# Swapping nanobody side chains against a bacterial nucleotidyltransferase

The site on this bacterial nucleotidyltransferase posed a problem of mixed chemistry. Its largely helical surface set charged arginines beside tyrosines and leucines, so a binder had to cover greasy patches without stranding polar groups away from water. A script chose the swaps, making each set on the best design so far, called the parent. All structures and binding effects here were computed, and none was measured.

Target sequence: MSTEVRWHYRFRNFSRAYTLLREALEREVAELNELEREGVIQRFEYTFELAWLTLKDRLEYDGVVLATVTPRNVIREAFAAKLITDGAAWTDMLTDRNLMSHTYDFARFETVIENIRNRYLALLDDLYQRFGLEALE

Starting nanobody: QVQLVESGGGLVQAGGSLRLSCAASGSISSLDLMGWYRQAPGKQRELVAAILKFNFTNYADSVKGRFTISRDNAKNTVYLQMNSLKPGDTAVYYCNLRILGRDAVESYWGQGTQVTVSS

Co-folded model of the target and the binder:
Amino acid sequence: MSTEVRWHYRFRNFSRAYTLLREALEREVAELNELEREGVIQRFEYTFELAWLTLKDRLEYDGVVLATVTPRNVIREAFAAKLITDGAAWTDMLTDRNLMSHTYDFARFETVIENIRNRYLALLDDLYQRFGLEALE
Amino acid sequence: QVQLVESGGGLVQAGGSLRLSCAASGSISSLDLMGWYRQAPGKQRELVAAILKFNFTNYADSVKGRFTISRDNAKNTVYLQMNSLKPGDTAVYYCNLRILGRDAVESYWGQGTQVTVSS
């Protein structure tokens, strides 16, 4: 199996998770009960995990040697390699993902869901579009 | 199996318009990527326009502003509206569907439709 197939495989999983997240965000947060809000958060966390792993696999395909395999380092290297264009927003997204694993504050879930909808979804949209077109070859 | 049926090609004078259609067989809720490619004699097949989920679109620089891709999900049909046609647009146009399956990407092609733009 070639290296091209590896990042394509990861991207397929990202695409499925991304689709489910995007569909969950079609409803207003005020219409979601607490379990549904937790579901959106779980879909976001899973989608983000697959996003940075897709970037990792693509960097390795491009011949980049990663000294450290962490979301932060992969985001930094992906920005340097011009795979992503808004490194600051990606870093903020990572920070918010990390904060969610340390809280039971349901009011914070509403704020995070609005950040996902209004700010972070666009980053995932860009990743989907770029790699979707490249995977077609 | 998925089959793609293309229509709408033909001969047209420069400055004219054509609308290509590509109907996919059955109700395919897992459609991820549909697009139009073209191949002129002696040249490599090139992507002209693509439409992804959530109606994200992409166009080759040579057709931006002149061509519009759209989709009717109820009919599983993708359209390419081609305006302000130039002789350089002459090619066989192919519809493509990519399905991102669990284990593999599946790719389906139509048989192609000729577009000829005369001076």
């Amino acid at each position: 199996m070639s290296t091209e197939v590896r990042w394509h495989y990861r991207f397929r999983n990202f695409s499925r998770a991304y689709t489910l997240l995007r569909e969950a965000l079609e409803r207003e947060v005020a219409e979601l009960n607490e379990l549904e809000r937790e579901g959106v958060i779980q879909r976001f966390e899973y989608t983000f995990e697959l996003a940075w792993l897709t970037l990792k696999d693509r960097l390795e395909y491009d011949g980049v040697v990663l000294a450290t395999v962490t979301p932060r380092n992969v985001i930094r290297e992906a920005f340097a390699a011009k795979l992503i264009t808004d490194g600051a927003a990606w870093t903020d997204m990572l920070t918010d993902r990390n904060l969610m694993s340390h809280t039971y504050d349901f009011a914070r879930f509403e704020t995070v869901i609005e950040n996902i909808r209004n700010r972070y979804l666009a980053l995932l949209d860009d990743l989907y579009q770029r790699f979707g077109l490249e995977a077609l070859e | 199996q998925v089959q793609l049926v293309e229509s709408g090609g033909g001969l047209v004078q420069a400055g004219g318009s054509l609308r290509l259609s590509c109907a996919a067989s059955g109700s395919i809720s897992s459609l991820d990527l549909m697009g139009w490619y073209r191949q002129a004699p002696g040249k490599q097949r090139e992507l002209v326009a693509a439409i992804l989920k959530f109606n994200f679109t992409n166009y080759a620089d040579s057709v931006k502003g002149r061509f519009t891709i759209s989709r009717d999900n109820a009919k599983n049909t993708v359209y390419l509206q081609m305006n302000s046609l130039k002789p350089g647009d002459t090619a066989v146009y192919y519809c493509n569907l990519r399905i991102l399956g669990r284990d593999a990407v599946e790719s389906y092609w139509g048989q192609g439709t000729q577009v000829t733009v005369s001076s």

Numbering runs sequentially along each chain, without an antibody scheme. The nanobody's three binding loops are called CDR1, CDR2 and CDR3.

Step 1. Binder Phe56 went to Pro, Leu100 to Met and Gly101 to Leu. Phe56, in CDR2, had lain against target Asp125, Tyr128 and Gln129, while both CDR3 residues met target Arg12, the glycine through a backbone hydrogen bond. The variant ranked far lower. No reliable pose emerged, so contacts could not explain the loss, although proline both removes the aromatic surface and restricts the backbone.

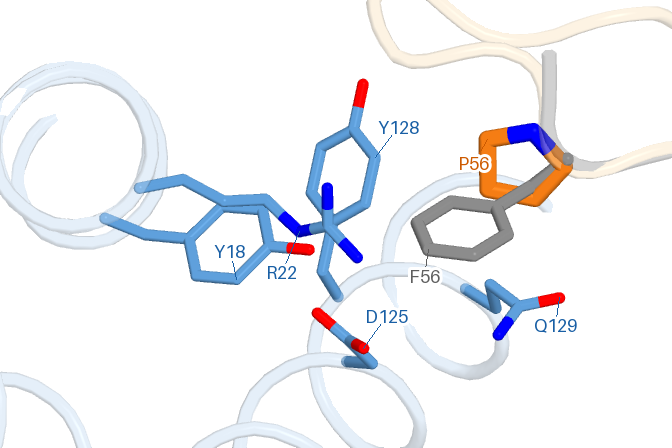
Phe56 to Pro near target Asp125, Tyr128 and Gln129, with the old side chain gray, the new orange and target residues blue. Each close-up shows one of several predicted models, with close polar atoms joined by dashes; the description keeps to bonds found in a majority of the models.

Step 2. The swaps were Leu33 to Asp, Phe54 to Ile and Asp103 to Leu. Leu33 had touched target Leu136, Phe54 had covered target Tyr18, Thr19 and Arg22, and Asp103 had grazed target Arg12. Predicted affinity was lower. Ile54 kept the ring's partners and Leu103 stayed peripheral, but Asp33 hardly reached Leu136, and binder Arg98 lost its hydrogen bond there. A carboxylate probably suited that greasy spot poorly.

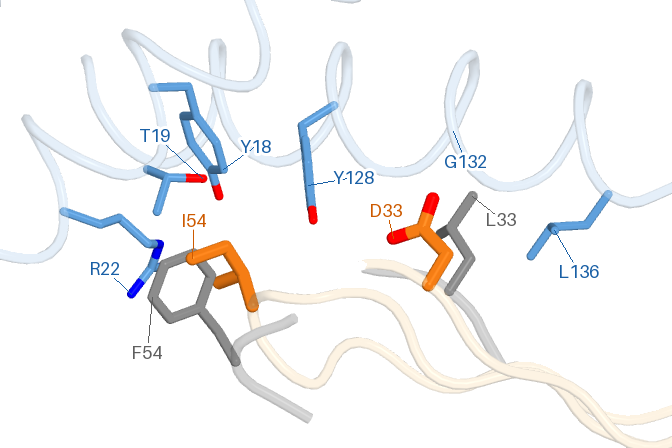
Phe54 to Ile and Leu33 to Asp, with target Tyr18, Thr19, Arg22 and Leu136.

Step 3. Binder Phe56, on the target's Tyr128 patch, became Tyr, alongside Gly101 to Ser and Ala104 to Phe. Gly101 had bonded to target Arg12, and Ala104 had lacked a steady partner. The calculation strongly disfavored the set. Tyr56 added hydrogen bonds to target Arg22 and Asp125, while Ser101 lost the backbone bond and Phe104 only brushed Arg12. New polar bonds may not repay the cost of shedding water, though the CDR3 swaps could equally have been responsible.

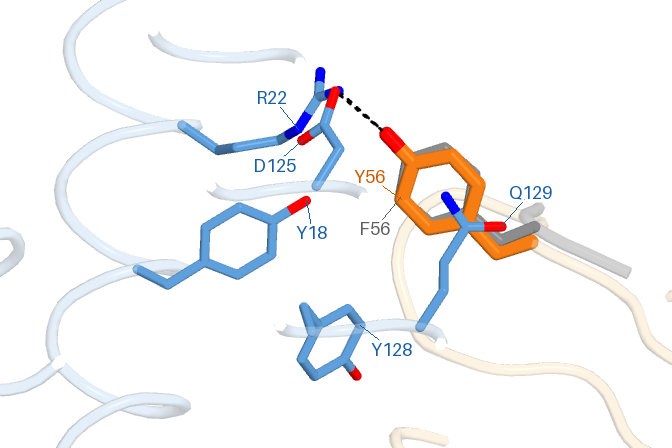
Phe56 to Tyr among target Arg22, Asp125, Tyr128 and Gln129.

Step 4. In CDR3, Arg98 went to Lys and Leu100 to Ile. The arginine had touched target Leu136 and bonded to its backbone, and the leucine had rested on target Arg12. This pair brought a predicted gain and became the parent. Lys98 lay against target Ala135 and Leu136, while Ile100 spread over target His8, Phe11 and Arg12, with a backbone bond to Arg12. The branched side chain may have fitted this helix better, but neither swap was tested alone.

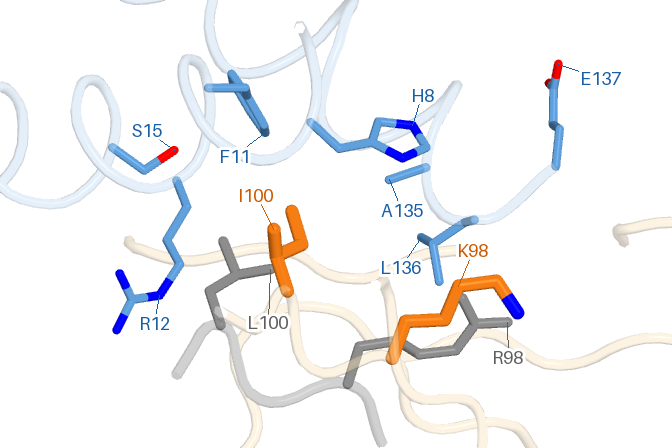
Leu100 to Ile and Arg98 to Lys, with target His8, Phe11, Arg12, Ala135 and Leu136.

Step 5. Gly35 to Leu came with Lys53 to Phe. The glycine had skirted target Leu136, and the lysine had touched target Thr19 and Tyr128, bonding to the latter through its backbone. A large predicted loss followed. Phe53 preserved those contacts and Leu35 barely met the target, but binder Tyr37 lost its bond to the Leu136 backbone. Added bulk at position 35 may have crowded its neighbors.

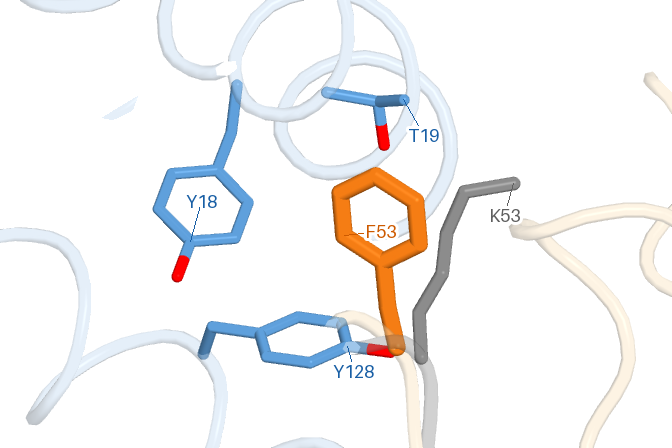
Lys53 to Phe beside target Tyr18, Thr19 and Tyr128.

Step 6. Binder Phe56, against target Asp125, Tyr128 and Gln129, changed to Leu, and Arg102, against target Tyr9, changed to Ile. The design ranked lower. Its pose shifted, Leu56 no longer reached Asp125, and Ile102 left Tyr9. Both replacements offered less flat surface, which plausibly outweighed new backbone bonds to target Gln129 and Arg16.

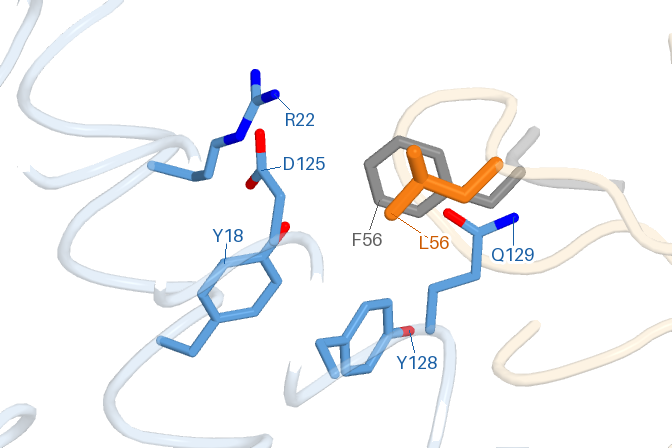
Phe56 to Leu near target Asp125, Tyr128 and Gln129.

Step 7. Ile100 went to Glu and Arg102 to Asn, at positions that had covered target His8, Phe11, Arg12 and Tyr9. The calculation disfavored the pair. Glu100 formed a salt bridge with target Arg16 but gave up His8 and Phe11, and Asn102 lost Tyr9. An exposed charge pair was apparently poor compensation for that packing.

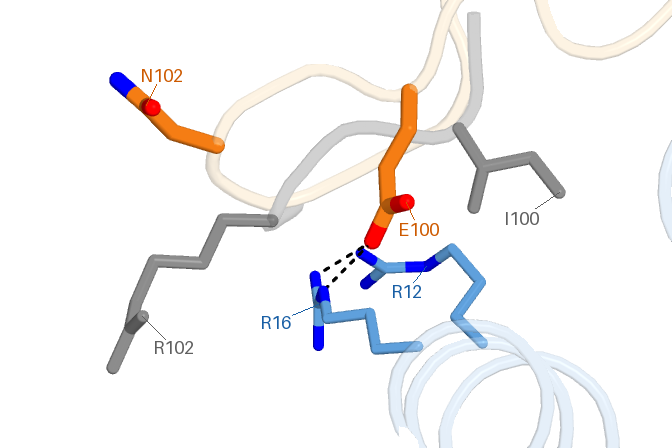
Ile100 to Glu and Arg102 to Asn, with target Arg12 and Arg16.

Step 8. In CDR2, Lys53 became Leu and Asn55 became Gly. Lys53 had met target Thr19 and Tyr128, whereas Asn55 had no lasting contact. Predicted affinity was higher, and both swaps were carried forward. Leu53 kept the packing and backbone bond at Tyr128, and binder Leu31 now reached target Ser15 and Arg16. Removing a positive charge near the target's arginines may have helped, as may a glycine that eased the loop's turn without touching the target.

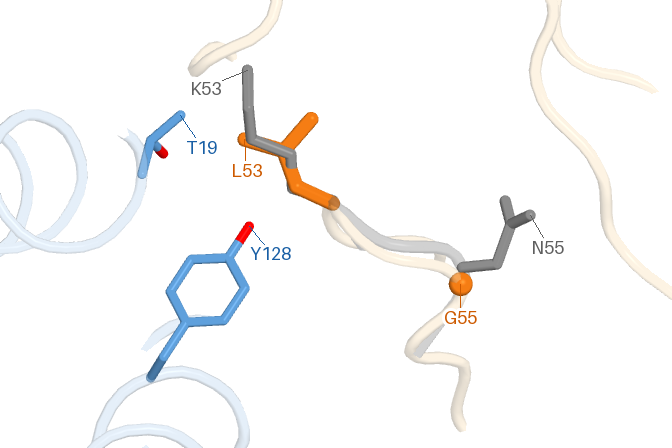
Lys53 to Leu and Asn55 to Gly, near target Thr19 and Tyr128.

Step 9. Met34 to Ala was paired with Asn58 to His. The methionine had only grazed target Leu136, and the asparagine had rested on target Leu133. The result ranked far below the parent. His58 still met Leu133, but the pose moved and binder Leu31 lost its contacts. This methionine usually points into a nanobody's core, so shortening it may have unsettled CDR1.

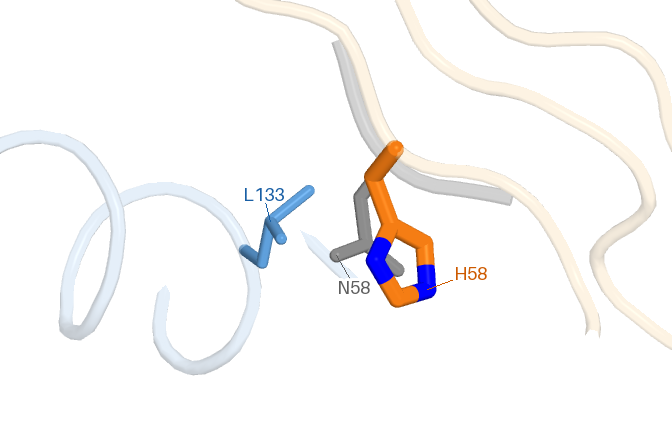
Asn58 to His beside target Leu133.

Step 10. Binder Arg102, which lay on target Tyr9, went to Glu, and Val105, which lay on target His8, went to Ala. There was a predicted loss. Neither new residue held a steady contact, suggesting that this end of the target helix needed covering. Arginine can stack on a tyrosine ring in a way that glutamate imitates poorly.

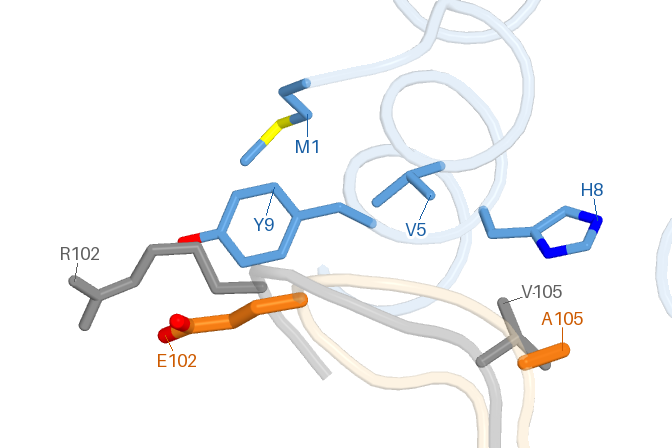
Arg102 to Glu and Val105 to Ala, with target Val5, His8 and Tyr9.

Step 11. Three CDR3 swaps came together: Asn96 to Arg, Gly101 to Thr and Ala104 to Ser. Asn96 had lightly touched target Leu136, Gly101 target Val5 and Tyr9, and Ala104 Val5 alone. The calculation favored the trio, making it the parent. Arg96 bonded to the Leu136 backbone, while binder Lys98 left that residue and bonded to target His8. Binder Ser29 and Leu31 also engaged target Arg12. Since Thr101 and Ser104 stayed marginal, the arginine's longer reach was the likeliest explanation.

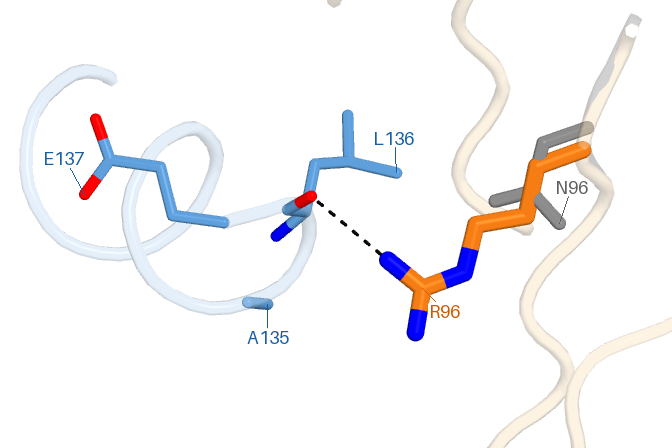
Asn96 to Arg near target Ala135, Leu136 and Glu137.

Step 12. Asn58 became Tyr, Ile100 became Pro and Thr101 became Gly. Asn58 had touched target Leu133, Ile100 had covered target His8, Tyr9 and Arg12, and Thr101 had made only glancing contact. The ranking was essentially unchanged, so the parent stayed. Tyr58 retained Leu133, and Pro100 retained His8 and Arg12 without the backbone bond. A compact nonpolar residue seemed adequate at position 100, unless the other swaps masked a cost.

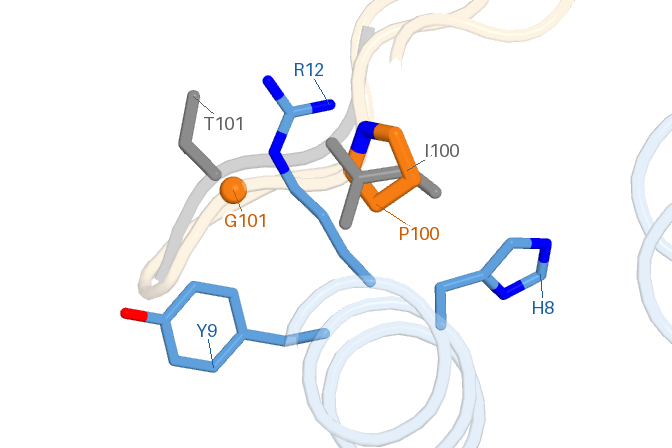
Ile100 to Pro and Thr101 to Gly, with target His8, Tyr9 and Arg12.

Step 13. The swaps were Leu33 to Phe, Leu52 to Phe and Lys98 to Asp. Leu33 had met target Leu136, Leu52 target Tyr128, Gln129 and Gly132, and Lys98 had bonded to target His8 and the Ala135 backbone. Predicted affinity fell sharply. Both rings found contacts, but the pose shifted and Asp98 lost both bonds. The rings may have been too bulky, and a short acid probably could not serve the backbone carbonyls near the target's C-terminus.

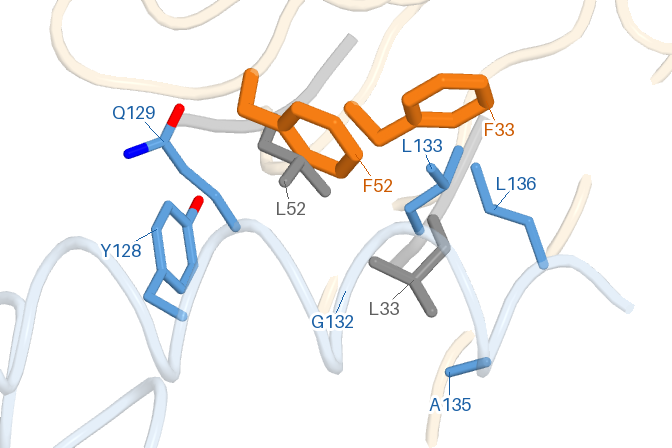
Leu52 to Phe and Leu33 to Phe, with target Tyr128, Gly132 and Leu136.

Step 14. Binder Ser29, hydrogen-bonded to target Arg12, went to Glu, and Asn58, on target Leu133, went to Ser. The calculation showed no clear preference, and neither swap was kept. Glu29 made a salt bridge with Arg12, and Ser58 still touched Leu133. In an exposed position, a charge pair may have been worth little more than the bond it replaced.

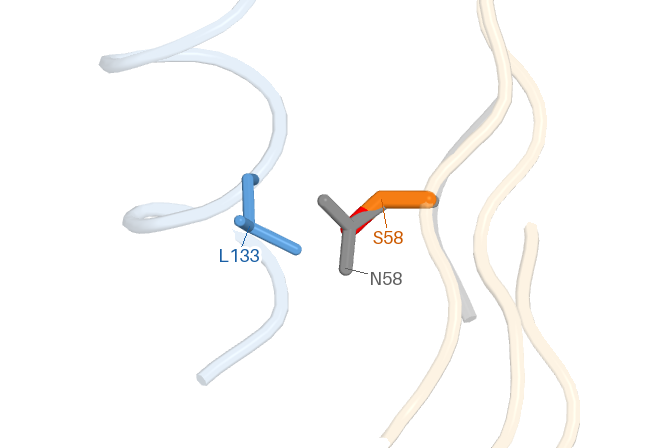
Asn58 to Ser beside target Leu133.

Step 15. Lys98 returned to Arg and Ser104 to Ala. The lysine had linked target His8 and Ala135, while the serine had brushed target Val5. The predicted loss was large. Arg98 bonded to the target's Gly132 backbone instead, the pose moved, and binder Ser29 and Leu31 left target Arg12. Ala104 had been present in earlier parents, so the bulkier arginine, now beside Arg96, was the likelier cause.

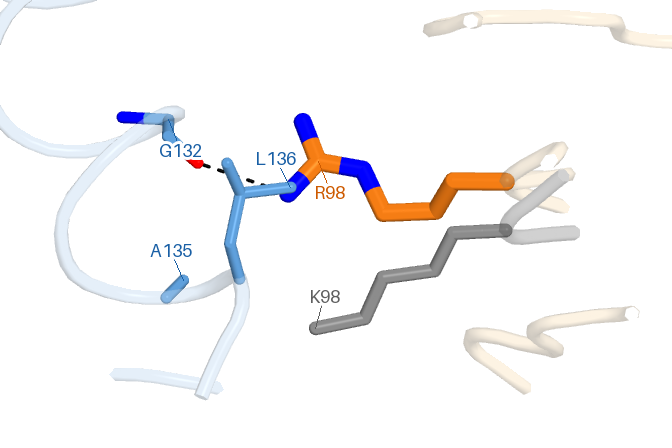
Lys98 to Arg with target Gly132, Ala135 and Leu136.

Step 16. Ala50 went to Gln, Lys98 to Leu and Val105 to Ile. Ala50 had grazed target Leu133 and Leu136, Lys98 had bonded to target His8 and Ala135, and Val105 had covered target Val5 and His8. This variant ranked much lower. It adopted a different pose, with Ile105 on target Arg22 and the other two barely engaged. Losing the lysine's bonds or crowding position 50 could have dislodged it.

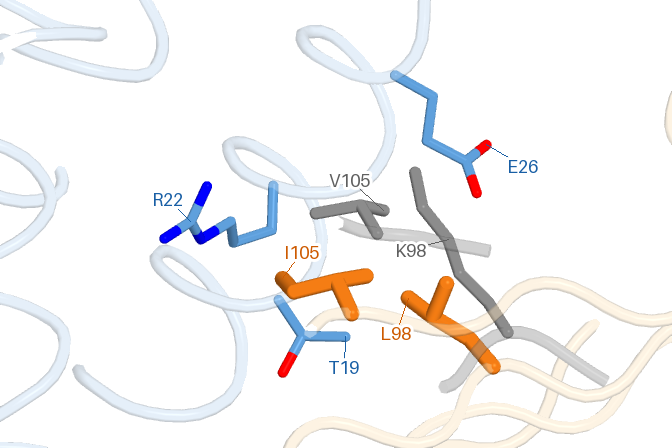
Lys98 to Leu and Val105 to Ile, with target Thr19, Arg22 and Glu26.

The best design came from step 11 and also carried the swaps from steps 4 and 8. It ranked far above the start, with a confidently predicted interface.

Final nanobody: QVQLVESGGGLVQAGGSLRLSCAASGSISSLDLMGWYRQAPGKQRELVAAILLFGFTNYADSVKGRFTISRDNAKNTVYLQMNSLKPGDTAVYYCRLKIITRDSVESYWGQGTQVTVSS

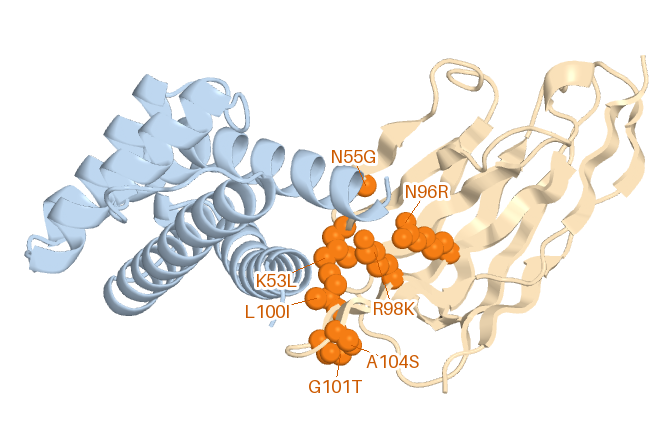
The final complex, with the target pale blue, the binder pale orange and side chains that differ from the start as orange spheres.

Although swaps were always tested in groups, the predictions favored a consistent pattern. Binder Leu52, Leu53, Phe54 and Phe56 supplied nonpolar cover across target Tyr18, Thr19, Arg22 and the Tyr128 patch. At the target's tail, binder Leu33 packed against Leu136, while Tyr37, Arg96 and Lys98 offered hydrogen bonds to the backbone, with lysine preferred at 98. The target's first helix suited a compact nonpolar residue at binder position 100, Arg102 on Tyr9 and Val105 on Val5 and His8, with binder Ser29, Leu31 and Asp32 gathered around target Arg12. Binder positions 29, 58 and 101 appeared more permissive.

The calculations disfavored sets that replaced Phe56, Lys98 or Arg102, enlarged binder positions 35, 50 or 52, shortened Met34, or put acids at 33 or 100. They favored keeping the packing intact over trading it for an extra salt bridge.